The target is a transcriptional regulator of the ArsR family, from the Terrabacteria group.

Target sequence: MLEVAGLSELFKVLGDETRTKILYLLSYRELCVCDLAEILEMSLPAVSHHLRLLKAMRLVKYRREGKMVYYSLDDDHIVNLIREAQAHFAEER

Starting minibinder: SAELERRLADLFIRTNLVASLVEASLPPGELDKISDEEVEAYVRKAREIVTPIMPAVLDKVLN

All structures and changes in binding described here are computed predictions, not measurements.

## Candidate 1

Binder Val22 to Leu. The valine, in the first helix, packs against target Leu53. Predicted outcome: loss of affinity.

No reliable bound structure emerges. Leucine is also hydrophobic but reaches farther, so the space may be too tight for it. The starting design remains the baseline.

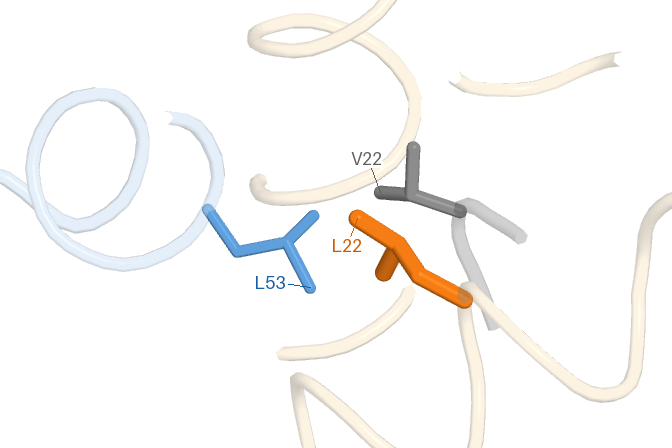
Val22 to Leu beside target Leu53, with the old side chain gray, the new one orange and target residues blue. Only one of the repeated predictions is pictured each time, with dashes for its possible hydrogen bonds; the text goes by what most predictions agree on, which may be fewer bonds.

## Candidate 2

Binder Asn16 to Phe and Glu23 to Asp, both in the first helix. Asn16 hydrogen-bonds to target Arg19, Thr20 and the Leu14 backbone. Glu23 forms a salt bridge with target Arg19, hydrogen-bonds to His49 and touches Leu53. Think of this pair as a downgrade to predicted binding.

The binder cannot be placed with confidence. Phenylalanine cannot make asparagine's hydrogen bonds, and aspartate may fall short of glutamate's partners. Either could be responsible, and both are dropped.

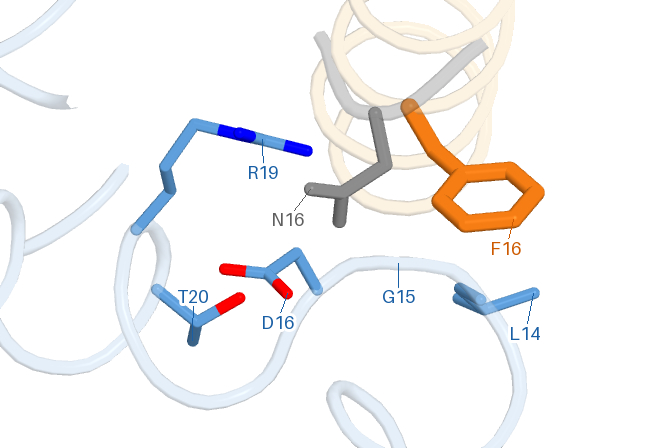
Asn16 to Phe, with target Leu14, Asp16, Arg19 and Thr20.

## Candidate 3

Binder Ser20 to Asp. The serine, in the first helix, only grazes target Arg19. Against the target, the candidate is a predicted improvement on the baseline.

Asp20 forms a salt bridge with Arg19, while binder Glu23 gives up its own. Binder Leu8 also picks up target Ile82. Position 20 may be the better place from which to meet the arginine's positive charge. This becomes the baseline.

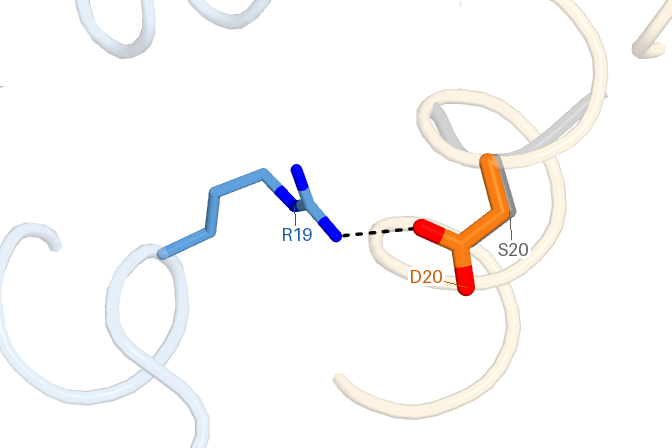
Ser20 to Asp, with target Arg19.

## Candidate 4

Binder Leu4 to Lys and Asp32 to Arg. Leu4, early in the first helix, rests on target Glu84, Ala85 and His88. Asp32, in the loop, hydrogen-bonds to target His49. Predicted outcome: a large loss of affinity.

The modelled complex is unreliable. One swap puts a charge at a packing site, and the other reverses a charge near target Arg52. Either could hurt, and neither is kept.

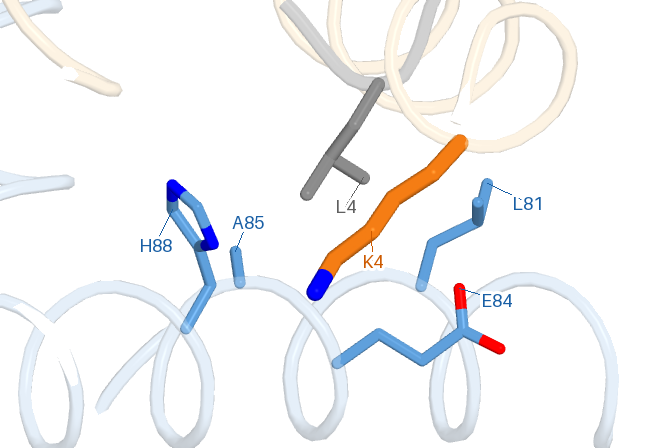
Leu4 to Lys, with target Leu81, Glu84, Ala85 and His88.

## Candidate 5

Binder Arg7 to Gln and Val39 to Lys. Arg7 lies against target Leu81, while Val39, in the second helix, brushes target Arg52, Leu53 and Ala56. The two amount to a downgrade in modelled binding.

Gln7 still touches Leu81, and Lys39 packs on Ala56. Binder Asp32 and Asp36 gain salt bridges, but the backbones of binder Leu31 and Ile34 lose their hydrogen bonds to target Arg52. A positive lysine near that arginine may unsettle the loop, though the swap at 7 could also contribute. The baseline stands.

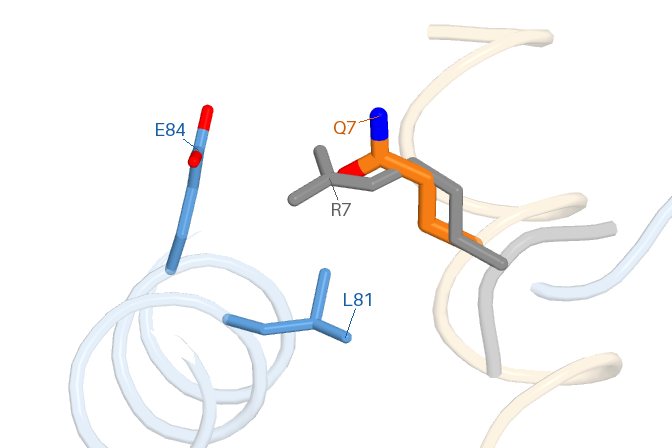
Arg7 to Gln, with target Leu81 and Glu84.

## Candidate 6

Binder Leu11 to Gly and Leu31 to Phe. Leu11 sits against target Ile78, Leu81 and Ile82. Leu31, in the loop, packs on target His49 and Leu53, and its backbone bonds to Arg52. The prediction is a steep regression from the baseline.

No trustworthy binding arrangement appears. Glycine removes a hydrophobic side chain and tends to weaken helices, while phenylalanine may crowd the loop. The effects cannot be separated, and both swaps are discarded.

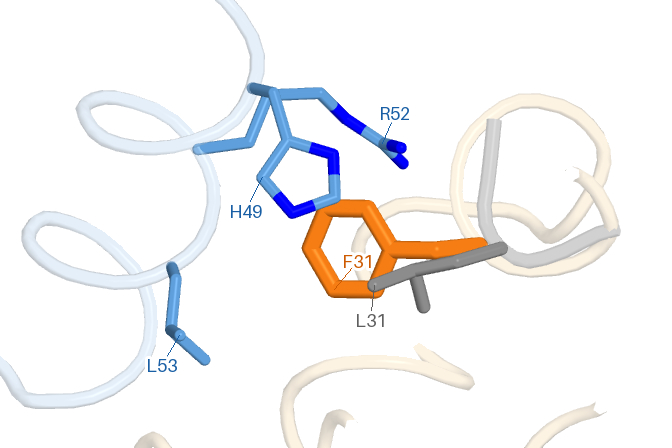
Leu31 to Phe, with target His49, Arg52 and Leu53.

## Candidate 7

Binder Val43 to Phe. The valine, in the second helix, meets target Ala56 and Met57. Predicted outcome: affinity falls sharply.

The binder's position becomes uncertain. An aromatic ring probably needs more room than this closely packed spot offers. Valine stays.

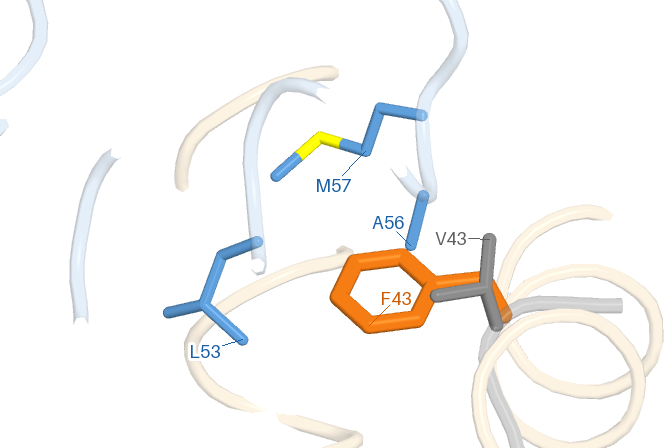
Val43 to Phe, with target Leu53, Ala56 and Met57.

## Candidate 8

Binder Glu5 to Met and Val39 to Leu. Glu5, in the first helix, has no lasting contact with the target, and Val39 only skims target Arg52, Leu53 and Ala56. Think of these swaps as an upgrade to predicted binding.

Met5 reaches target Gly6, Leu10 and Phe89, and Leu39 settles against Arg52 and Ala56. Both add nonpolar packing where there was little, and leucine adds length without the charge lysine brought to 39. Neither can be credited alone. Both join the baseline.

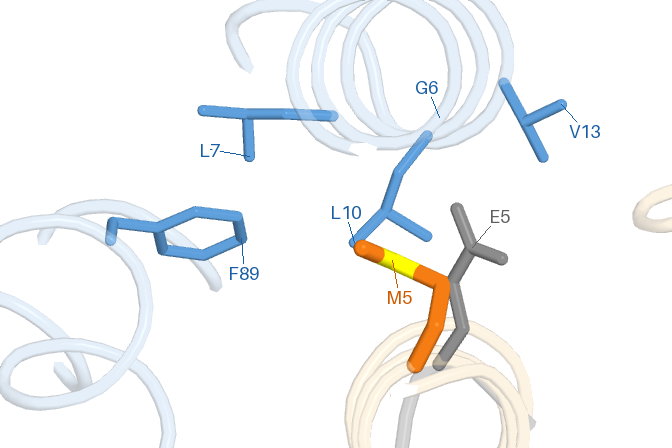
Glu5 to Met, with target Gly6, Leu7, Leu10, Val13 and Phe89.

## Candidate 9

Binder Asn16 to Gln and Glu23 to Lys. In the baseline, Asn16 touches target Glu17 and hydrogen-bonds to Thr20, while Glu23 hydrogen-bonds to target His49 and touches Leu53. Against the target, this is a large predicted step back.

Gln16 and Lys23 keep the packing but lose both hydrogen bonds, and Lys23 lies near the positive target Arg19. Repulsion and lost polar pairing are plausible causes, with their shares unknown. Both swaps are dropped.

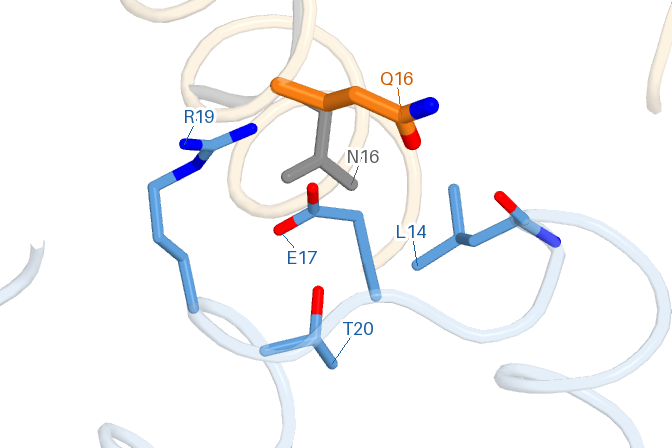
Asn16 to Gln, with target Leu14, Glu17, Arg19 and Thr20.

## Candidate 10

Binder Phe12 to Leu and Asp59 to Glu. Phe12, in the first helix, packs on target Leu14, Thr20 and Leu23. Asp59, late in the second helix, makes no persistent target contact. Predicted outcome: essentially no change in affinity.

Leu12 keeps Leu14 and Thr20 but misses Leu23, and binder Leu8 loses target Ala85. Glu59 still engages nothing on the target. Leucine seems to cover enough of the patch, but the baseline is retained.

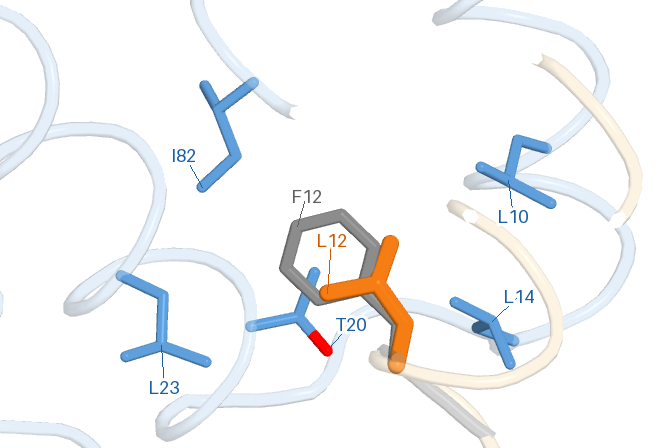
Phe12 to Leu, with target Leu10, Leu14, Thr20, Leu23 and Ile82.

## Candidate 11

Binder Phe12 to Leu, now alone, again replaces the ring lying on target Leu14, Thr20 and Leu23. Consider it a neutral swap for predicted binding.

Leu12 touches target Leu10, Phe11, Leu14 and Thr20. The site appears to accept a large hydrophobic side chain without requiring a ring, and Glu59 probably mattered little. Phe12 stays.

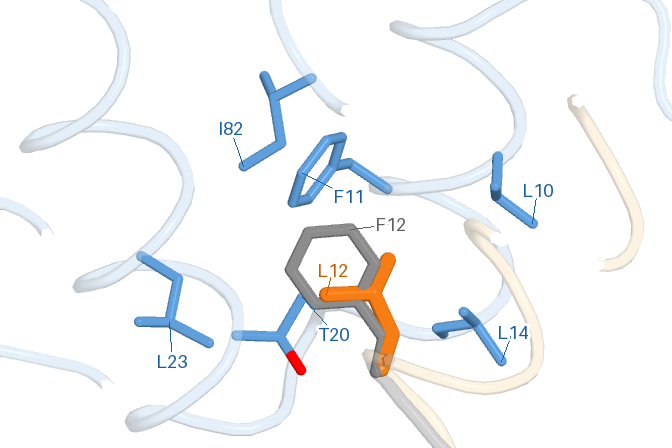
Phe12 to Leu, with target Leu10, Phe11, Leu14, Thr20, Leu23 and Ile82.

## Candidate 12

Binder Ala9 to Leu and Asp20 to Ala. Ala9, in the first helix, grazes target Leu10. Asp20 pairs with target Arg19, though it also sits near the negative Glu17. The candidate is a predicted regression from the baseline.

Leu9 packs on Leu10, Ala20 loses hold of the target, and binder Glu23 resumes its bridge to Arg19. Undoing candidate 3's pairing is a likely cost, although Leu9 is not tested separately. Neither swap is kept.

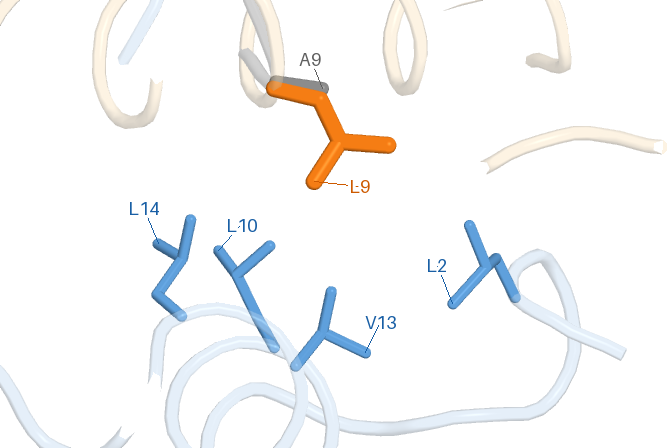
Ala9 to Leu, with target Leu2, Leu10, Val13 and Leu14.

## Candidate 13

Binder Ile13 to Thr and Val18 to Ser, both in the first helix. Ile13 lightly touches target Leu14, and Val18 packs on target Met57. Predicted outcome: weaker binding.

Thr13 makes no stable contact, Ser18 only brushes Met57, and binder Arg47 loses both its packing and its hydrogen bond to that residue. A small polar serine probably covers the methionine poorly, though Thr13 may share the cost. The baseline holds.

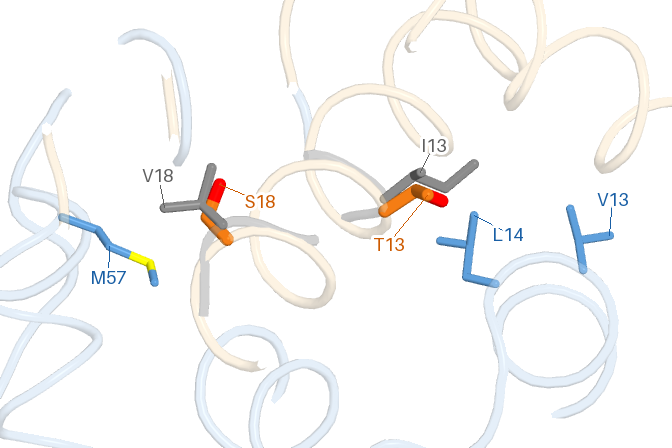
Val18 to Ser and Ile13 to Thr, with target Val13, Leu14 and Met57.

## Candidate 14

Binder Asp32 to Glu. The loop aspartate touches and hydrogen-bonds to target His49. Think of this as neutral for modelled binding.

Glu32 keeps the hydrogen bond, and binder Glu23 regains its bridge to target Arg19. The loop seems able to present either acid to the histidine. Asp32 remains.

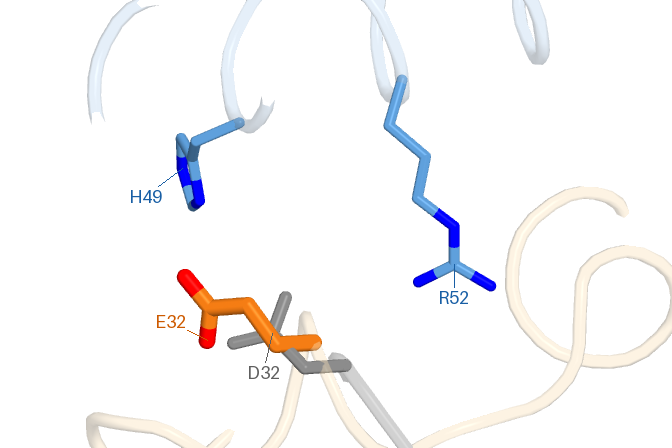
Asp32 to Glu, with target His49 and Arg52.

## Candidate 15

Binder Ile13 to Val. The isoleucine has only a glancing contact with target Leu14. The prediction shows no real change from the baseline.

Val13 has no consistent target contact. Binder Phe12 gains target Ile82, and binder Met5 loses target Gly6. The isoleucine's slight contact appears dispensable, but the swap is not adopted here.

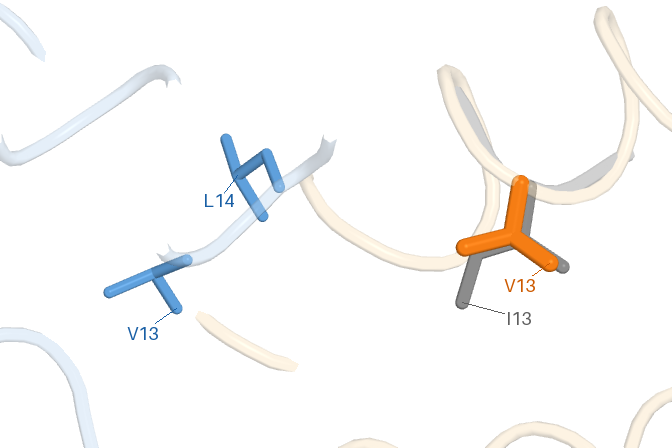
Ile13 to Val, with target Val13 and Leu14.

## Candidate 16

Binder Ile13 to Val and Thr15 to Ile. Ile13 grazes target Leu14, and Thr15, also in the first helix, packs on target Leu59. Predicted outcome: gain of affinity.

Ile15 spans target Leu23, Met57 and Leu59, while binder Met5 slips off target Gly6 and Phe89. Since Val13 alone was neutral, the gain most likely comes from Ile15, which replaces a hydroxyl with hydrocarbon in a hydrophobic patch. Both swaps are carried forward.

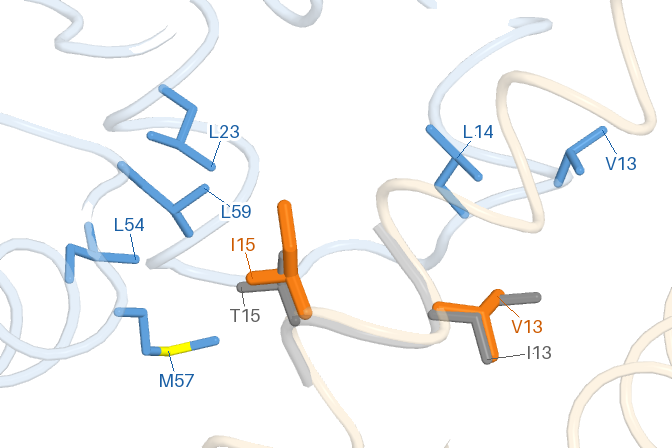
Thr15 to Ile and Ile13 to Val, with target Val13, Leu14, Leu23, Leu54, Met57 and Leu59.

## What the predictions favor

Candidate 16 is the best overall, with a confidently modelled interface and far better predicted binding than the start. It carries Glu5 to Met, Ile13 to Val, Thr15 to Ile, Ser20 to Asp and Val39 to Leu.

Final sequence: SAELMRRLADLFVRINLVADLVEASLPPGELDKISDEELEAYVRKAREIVTPIMPAVLDKVLN

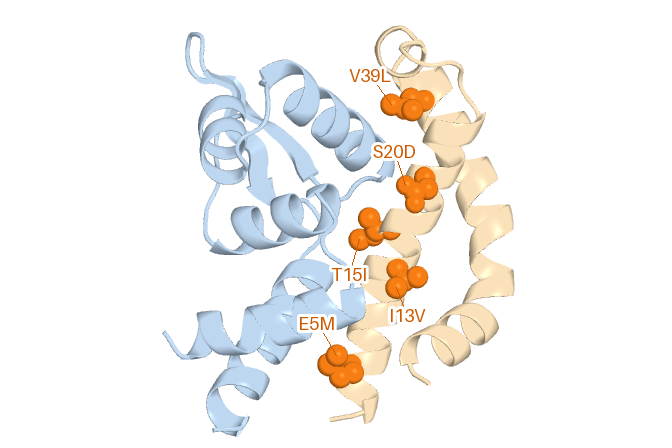
The whole final complex, with the target pale blue, the binder pale orange and side chains that differ from the start as orange spheres.

The predictions favor a hydrophobic face along the binder's first helix. Leu4, Leu8 and Leu11 cover the target stretch from Ile78 to His88, and Met5 ends up against target Val13. Binder position 12 takes phenylalanine or leucine against target Leu14, and 15 prefers isoleucine to threonine against target Leu23, Met57 and Leu59. Around target Leu53, Ala56 and Met57, size appears to matter: the best design has leucine at binder 39 but compact valines at 18, 22 and 43.

The favored polar contacts are binder Asn16 with target Arg19 and Thr20, Asp20 with target Arg19, and Glu23 plus either acid at 32 with target His49. Binder Asp36 and the loop backbone hold target Arg52, while binder Arg7 pairs with target Glu84 and binder Arg47 bonds to the target Met57 backbone.

The predictions argue against enlarging binder Val22 or Val43. Less firmly, because those swaps came in pairs, they also disfavor replacing Asn16, removing the acid at 20, stripping hydrophobic side chains from 4, 11 or 18, and placing positive charges at 23, 32 or 39, near the target's arginines.